# Changes to a nanobody against an IrrE N-terminal-like domain

The target was IrrE N-terminal-like domain-containing protein.

Target sequence: MNDCIEYLVNLAFTRGISSVLTKELSPDTPSCANAKRRMVVINMNWNHQEEIPFTIAHEIAHILNKDNGVRYYSSNTVRTKTEAAANQTAMDLLLDYCNAYDIPVSNSVAFCEQFGIPTELEYIACLKIKRILTS

Starting nanobody, numbered sequentially along the chain: QLQLVESGGGLVQAGGSMRLSCAASGSIEDYTMGWHRQAPGKQRELVAAIRDDVTRYDDSVKGRFTISRDNTKNTVYLQMNSLKVEDTAVYYCARFDGVDLKKPDYWGQGTQVTVSS

Predicted starting complex, target first:
Amino acid sequence: MNDCIEYLVNLAFTRGISSVLTKELSPDTPSCANAKRRMVVINMNWNHQEEIPFTIAHEIAHILNKDNGVRYYSSNTVRTKTEAAANQTAMDLLLDYCNAYDIPVSNSVAFCEQFGIPTELEYIACLKIKRILTS
Amino acid sequence: QLQLVESGGGLVQAGGSMRLSCAASGSIEDYTMGWHRQAPGKQRELVAAIRDDVTRYDDSVKGRFTISRDNTKNTVYLQMNSLKVEDTAVYYCARFDGVDLKKPDYWGQGTQVTVSS
């Protein structure tokens, strides 16, 4: 098991979140989270294996955000805000992994490539990395 | 300082059952608790862990062992069914404060479980 994936699964467990990593699903079936059951189901048979670290972090983030009572501004759609918040939290979890394993993080492009973060989110990664480097 | 005291070990025939208990001197409610075992000549290995209602098991014991907890008694249990000779080991209760389930912050003294054929 990849060190990042193992870290995320252990993190989920220590927060009372069960993780089901399965190869029994079709390559096109998306991973998901169920906040009420505190469970994430991760499709390890996914077509794009490079995306799996961010996918795990993203699904865990959905549950963690519900625990923390994340609030949305009234003018946005609930689904769009929920996904954006999960992306933010997922990046924080991956940066925590990097800190715990002493992995240097100074290049947002490399960070996103390493963990399968979509390129449209690179600007967020850049801001978070700058904040870490200046703290 | 937290103390963990195991009980319930002993000799049992293969196919039999045994229940281990771990009494803690303090609250376990907010912690991951678990059982490790050490067979002769081997390293300690995680057998089972529990956090709230979420459980995890080593593949070799899935379906045969059940971990549970009673927070009001500060006690963790390991119900072991369909025991095999390879389950013979010293079983250690453990508490975990971090993400690494190989590095508990407290260990019990251990209790011997011996499974005879």
């Amino acid at each position: 098991m990849n060190d990042c994936i193992e870290y995320l699964v252990n993190l989920a467990f220590t927060r009372g979140i069960s993780s089901v990593l399965t190869k029994e699903l079709s390559p096109d079936t998306p991973s998901c989270a169920n906040a009420k059951r505190r469970m994430v189901v991760i499709n390890m048979n996914w077509n794009h294996q490079e995306e799996i670290p961010f996918t795990i972090a993203h699904e865990i983030a959905h549950i963690l955000n519900k625990d923390n009572g994340v609030r949305y501004y009234s003018s946005n759609t609930v689904r769009t805000k929920t996904e954006a918040a999960a992306n933010q939290t997922a990046m924080d979890l991956l940066l925590d992994y990097c800190n715990a394993y002493d992995i240097p993080v100074s290049n947002s492009v490399a960070f996103c490539e390493q963990f399968g973060i979509p390129t449209e989110l690179e600007y967020i990664a850049c801001l978070k990395i700058k904040r870490i480097l200046t703290s | 300082q937290l103390q963990l005291v195991e009980s319930g070990g002993g000799l049992v025939q293969a196919g039999g059952s045994m229940r281990l208990s771990c009494a803690a001197s303090g609250s376990i409610e907010d912690y991951t608790m678990g059982w490790h075992r050490q067979a002769p000549g081997k390293q300690r290995e995680l057998v089972a862990a529990i956090r709230d209602d979420v459980t995890r098991y080593d593949d070799s014991v899935k379906g045969r062992f059940t971990i549970s907890r009673d927070n009001t008694k500060n006690t963790v249990y390991l119900q072991m069914n369909s025991l095999k000779v390879e389950d013979t080991a010293v079983y250690y209760c453990a508490r975990f404060d971090g993400v690494d389930l190989k590095k508990p912050d407290y260990w019990g003294q251990g209790t011997q479980v011996t499974v005879s054929s």

All structures and outcomes described here were computed by a prediction model rather than measured, and real binding may differ.

## Arg56Leu + Val99Tyr + Leu101Trp

The first mutant combined Arg56Leu in CDR2 with Val99Tyr + Leu101Trp in CDR3, and predicted affinity decreased. It replaced a charged side chain with a hydrophobic one and added two large aromatic groups. Neither this mutant nor the starting nanobody could be placed reliably on the target, so contacts offered no explanation. The starting design remained the baseline.

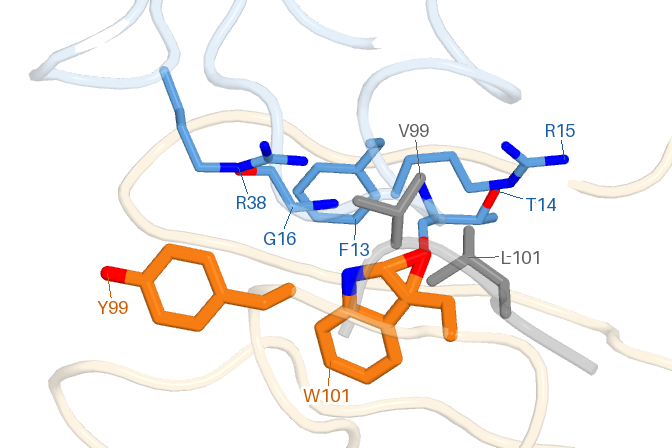
Val99Tyr + Leu101Trp near target Phe13, Thr14 and Arg15, with the old binder laid onto the new pose (old side chains gray, new ones orange, target residues blue). Each close-up shows one of several predicted models, with close polar atoms joined by dashes; some don't hold up in repeat predictions, and the text doesn't count them.

## Asp105Asn

With Asp105Asn in CDR3, computed binding went up, and this mutant became the baseline. The nanobody now had a credible position on the target, although Asn105 itself made no consistent contact there. Removing a negative charge while keeping nearly the same shape may have acted indirectly, through loop conformation or electrostatics.

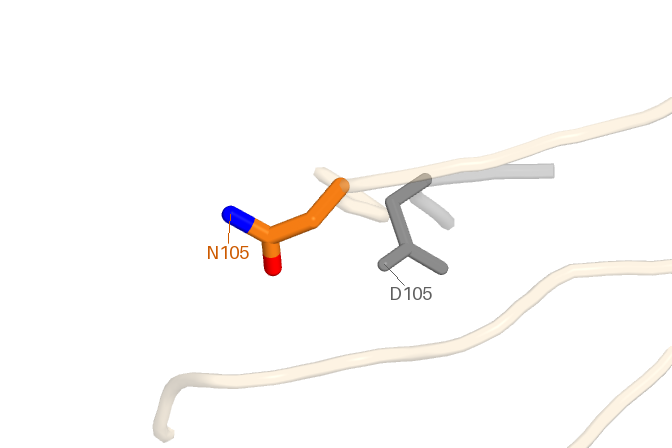
Asp105Asn, with no target residue near enough to be drawn.

## Gly98Arg

Gly98Arg in CDR3 gave a large predicted loss and was dropped. Gly98 had only grazed target Thr14, and with arginine the model no longer found a reliable binding mode. Glycine needs little room and permits unusual backbone angles, and either property may have mattered here.

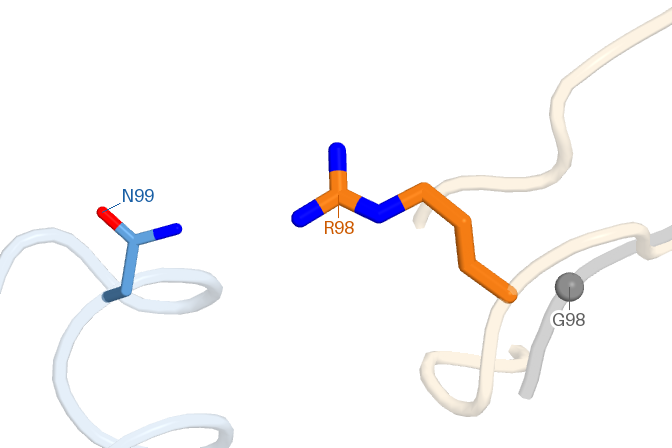
Gly98Arg in the binder, shown with target Asn99.

## Thr32Ala + Arg51Lys + Arg56Lys

Thr32Ala in CDR1, together with Arg51Lys + Arg56Lys in CDR2, was predicted to be beneficial, and all three changes entered the baseline. Thr32 had rested against target Phe13, which the smaller alanine only brushed. Lys51 kept arginine's packing against target Phe13 and Thr14 but lost its hydrogen bond to the Thr14 backbone. Lys56, like Arg56, lay against target Phe13 and hydrogen-bonded to target Asn10. These somewhat reduced contacts did not account for the gain.

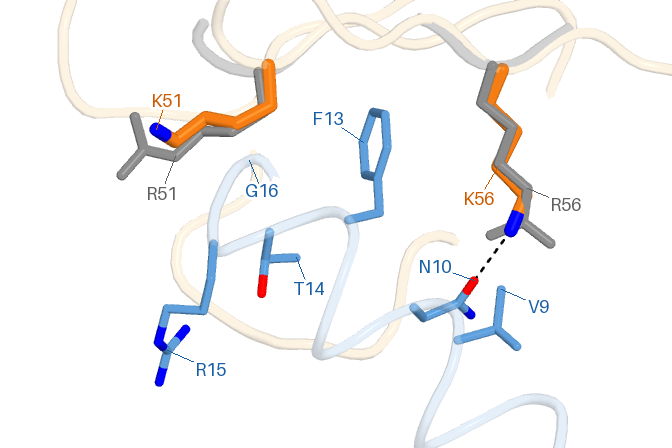
Arg51Lys + Arg56Lys beside target Asn10, Phe13 and Thr14.

## Lys56Arg

The reversion Lys56Arg was predicted to be neutral, and the baseline kept lysine. Both residues hydrogen-bonded to target Asn10 and packed against target Phe13, as suits side chains with a hydrocarbon stem and a hydrogen-bond donor at the tip. The preceding gain therefore probably came from Thr32Ala, Arg51Lys or both.

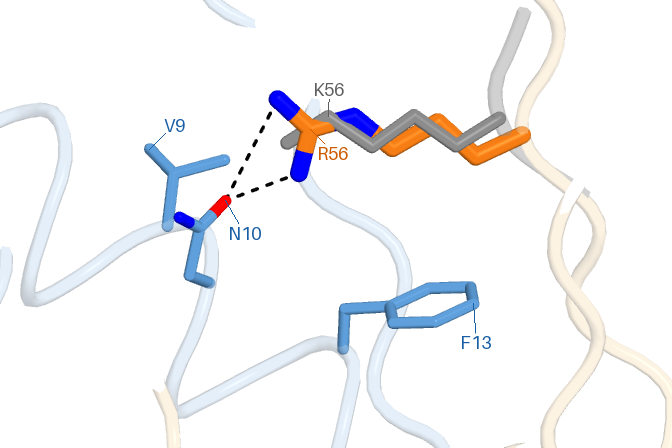
Lys56Arg with target Val9, Asn10 and Phe13.

## Val54Ile + Thr55Phe + Leu101Gln

Computed binding went down sharply with Val54Ile + Thr55Phe in CDR2 and Leu101Gln in CDR3. Ile54 retained valine's contacts with target Phe13, Gly16 and Ser18 and also reached Ile17. Phe55 found no steady partner, whereas threonine had lightly touched target Phe13. Gln101 stayed against target Asn10 but gave up leucine's contact with Phe13, and binder Val99 stopped packing against Asn10. Poorer coverage of the aromatic ring may have contributed, but no single change could be blamed, and none was kept.

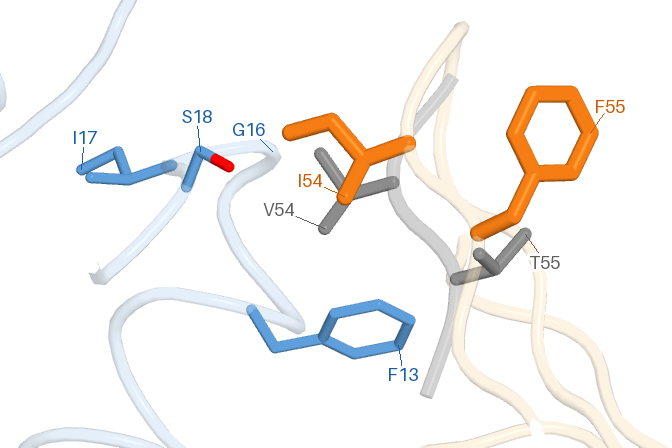
Val54Ile + Thr55Phe near target Phe13, Gly16, Ile17 and Ser18.

## Asp52Ser + Val54Ser + Leu101Tyr

Asp52Ser + Val54Ser + Leu101Tyr was predicted to destabilize the complex greatly, so the baseline stood. In CDR2, Asp52 had skimmed target Gly16 and Val54 had covered target Phe13, Gly16 and Ser18, while Leu101 in CDR3 had lain against target Asn10 and Phe13. The mutant's position was too uncertain to assign new contacts. Replacing two aliphatic neighbors of Phe13 with hydroxyl-bearing residues was a plausible cause, though the changes were not separated.

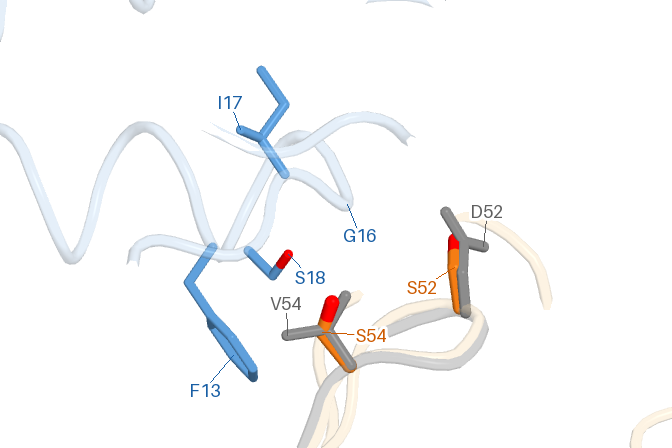
Asp52Ser + Val54Ser laid onto the earlier design's pose, with target Phe13, Gly16, Ile17 and Ser18.

## Leu101Lys

Leu101Lys alone decreased predicted affinity steeply and was discarded. Leucine had packed against target Asn10 and Phe13, while lysine left the nanobody without a well-defined placement. This CDR3 site may prefer a branched, nonpolar side chain. The losses in mutants carrying tryptophan, glutamine or tyrosine here agreed with that reading, although each included other changes.

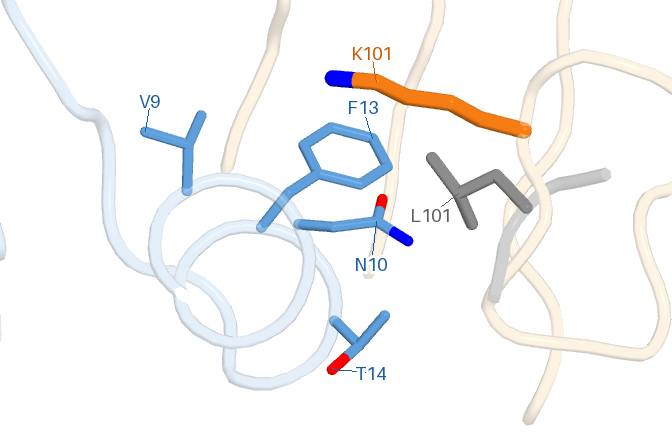
Leu101Lys with target Val9, Asn10, Phe13 and Thr14.

## Val99Gly

Val99Gly in CDR3 produced a large predicted gain and was carried into the baseline. Valine had pressed against Tyr7, Asn10 and Leu11 on a target helix. Glycine made only glancing contact with them, and the nanobody shifted. Binder Ala32 now packed against target Thr14, binder Lys51 reached target Gly16, and the backbone of binder Asp97 hydrogen-bonded to target Arg15. In exchange, binder Val54 left target Gly16 and Ser18, and binder Leu101 left target Phe13.

Removing the side chain probably gave the loop the room or flexibility to settle differently against the helix. A residue can appear well packed and still stand in the way of a more favorable overall arrangement.

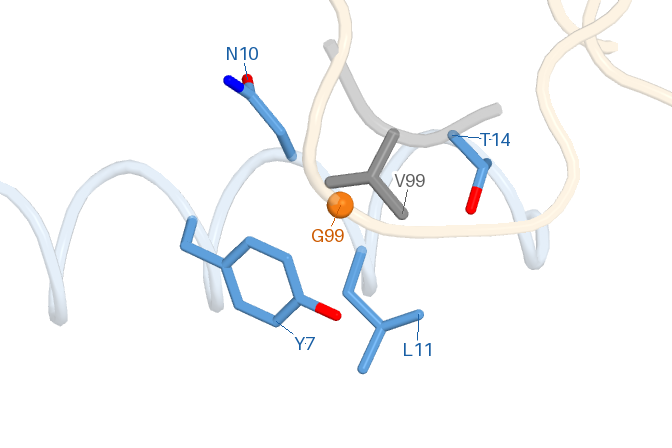
Val99Gly facing target Tyr7, Asn10, Leu11 and Thr14.

## Ile50Val + Lys56Gln + Asp100Met

Ile50Val + Lys56Gln in CDR2, combined with Asp100Met in CDR3, was predicted to be strongly deleterious and was not retained. In the baseline, Ile50 just reached target Phe13, Lys56 leaned on that ring, and Asp100 lay against target Tyr7. The mutant had no dependable binding mode. It removed two charges beside aromatic target residues, but the responsible change could not be identified.

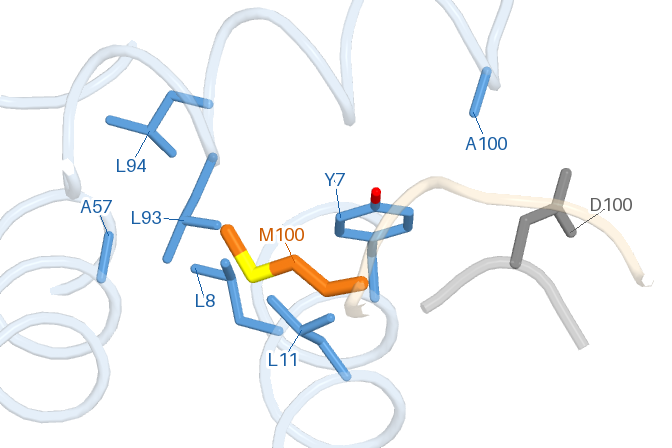
Asp100Met laid onto the earlier design's pose, with target residues including Tyr7, Leu8 and Leu11.

## Gly99Leu

Predicted affinity decreased greatly with Gly99Leu, and glycine stayed. Leucine packed against target Tyr7, Leu11 and Thr14, on a helix that glycine had scarcely touched, and the nanobody moved again. Binder Val54 gained target Gly16 and Ile17, and binder Leu101 regained target Phe13. However, the contacts that had arrived with glycine disappeared: binder Ala32, Lys51 and Asp97 lost target Thr14, Gly16 and Arg15, respectively. Extra local packing apparently came at the expense of the wider fit.

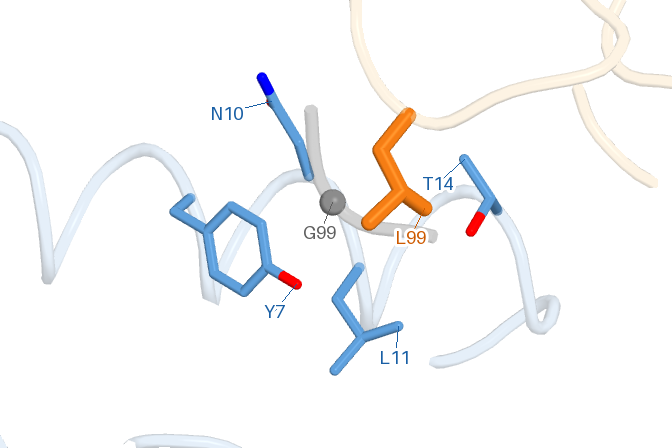
Gly99Leu beside target Tyr7, Asn10, Leu11 and Thr14.

## Gly99Ala

Gly99Ala brought a large predicted loss and was also set aside. Where glycine had sat lightly against target Tyr7, Asn10 and Leu11, a single added methyl group made the whole placement uncertain. This suggested either very little clearance or a backbone conformation that only glycine readily adopts.

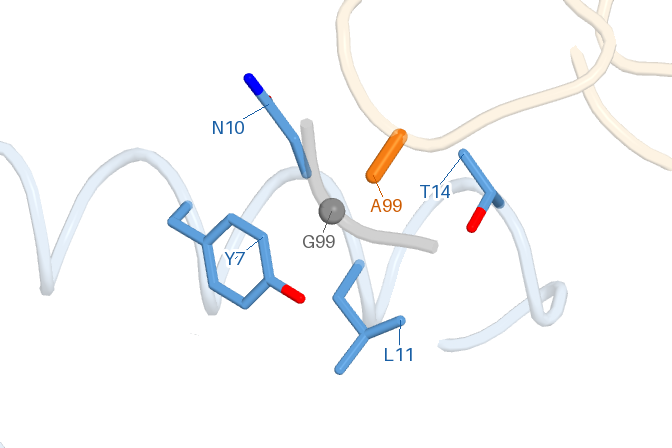
Gly99Ala with target Tyr7, Asn10, Leu11 and Thr14.

## Asp52Leu + Gly99Val + Asn105Asp

For Asp52Leu + Gly99Val + Asn105Asp, which restored two starting residues, computed binding fell far below the baseline, and the mutant was dropped. Leu52 only brushed target Gly16, as aspartate had, and binder position 105 still had no lasting contact. Val99 again packed against target Tyr7, Asn10 and Leu11.

The nanobody shifted, moving its Ala32 from target Thr14 to Phe13 and returning its Val54 to target Gly16. Binder Lys51 traded packing against target Thr14 and Gly16 for a hydrogen bond to the Thr14 backbone. The earlier single changes made Val99 the likeliest cause, though the other two could have contributed.

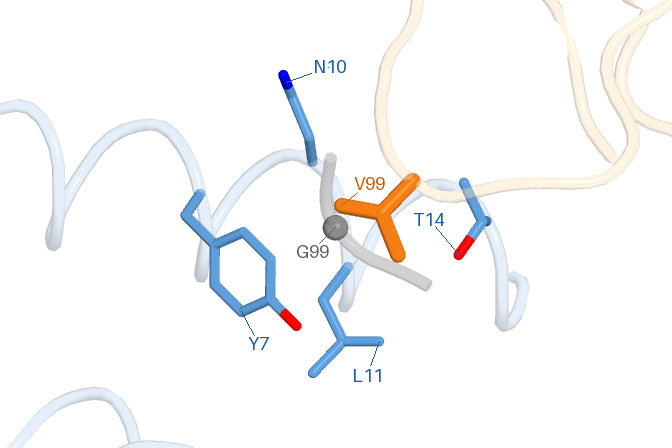
Gly99Val next to target Tyr7, Asn10, Leu11 and Thr14.

## Lys56Tyr + Asp97Glu + Asp100Gly

Lys56Tyr + Asp97Glu + Asp100Gly was predicted to destabilize the complex severely, leaving the baseline in place. All three original residues had met the target: Lys56 at Phe13, Asp97 through its backbone at Arg15, and Asp100 at Tyr7. No trustworthy arrangement emerged for the mutant. Glutamate offers the same backbone groups as aspartate, but its longer side chain, or the extra glycine, might have reshaped CDR3. The tyrosine in CDR2 could equally have been responsible.

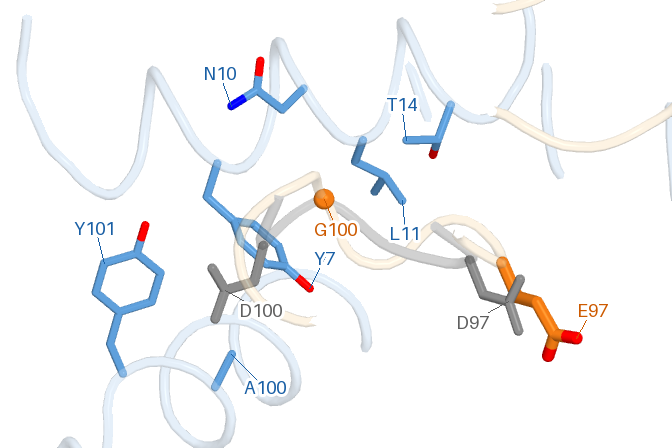
Asp97Glu + Asp100Gly laid onto the earlier design's pose, with target residues including Tyr7, Thr14, Ala100 and Tyr101.

## Gly99Glu

Gly99Glu was predicted to be highly deleterious and was not adopted. Glycine's faint contacts with target Tyr7, Asn10 and Leu11 gave way to a complex that could not be modelled with confidence. A charge beside this partly hydrophobic surface may have been costly, but the losses with alanine and leucine pointed to the removal of glycine as the shared problem.

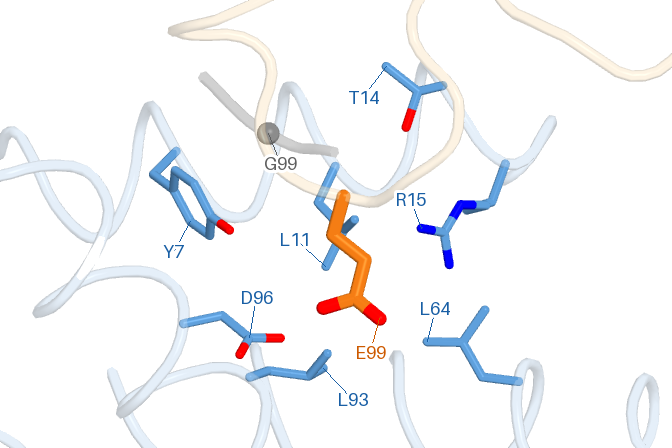
Gly99Glu laid onto the earlier design's pose, with target residues including Tyr7, Leu11, Thr14 and Arg15.

## The resulting design

The best design carried Thr32Ala + Arg51Lys + Arg56Lys + Val99Gly + Asp105Asn. Its predicted affinity was far higher than that of the starting nanobody, and its interface was modelled with confidence.

Final sequence: QLQLVESGGGLVQAGGSMRLSCAASGSIEDYAMGWHRQAPGKQRELVAAIKDDVTKYDDSVKGRFTISRDNTKNTVYLQMNSLKVEDTAVYYCARFDGGDLKKPNYWGQGTQVTVSS

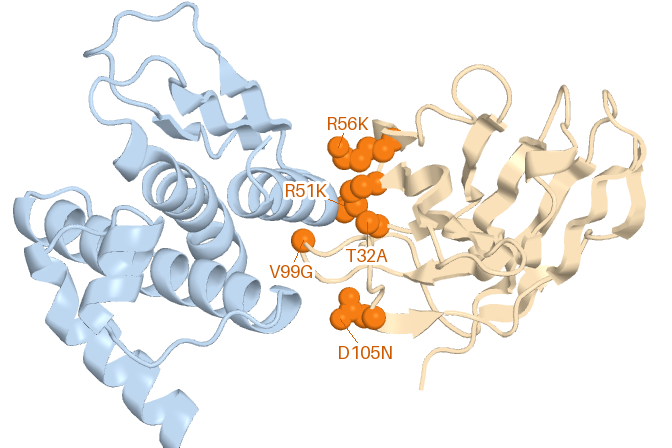
The whole final complex, with the target pale blue, the binder pale orange and side chains that differ from the start as orange spheres.

## What the predictions favored for this target

The predictions favored a binder gathered around target Phe13 and Thr14. In CDR2, Ala49, Lys51, Val54 and Lys56 surrounded the Phe13 ring, suggesting a preference for small aliphatic groups and long hydrocarbon stems. Lys51 also extended along target Thr14, Arg15 and Gly16, while the small Ala32 of CDR1 met Thr14. Lysine and arginine served about equally at binder position 56 when compared directly.

In CDR3, the clearest preference was for glycine at positions 98 and 99. The backbones of binder Asp97 and Gly98 hydrogen-bonded to target Arg15 and Thr14, respectively. Binder Asp100 packed against target Tyr7, binder Leu101 met target Asn10, and binder Lys103 hydrogen-bonded to the backbone of target Ala100. Neutral asparagine was preferred to aspartate at binder position 105, despite making no steady contact.

The predictions disfavored every side chain tried at binder position 99, arginine at 98 and lysine in place of leucine at 101. Replacing binder Val54, Asp97 or Asp100, or removing the positive charge at 56, also accompanied predicted losses, but these changes were tested only in combinations. Against this helix, letting the CDR3 backbone form hydrogen bonds appeared to count for more than adding side-chain bulk.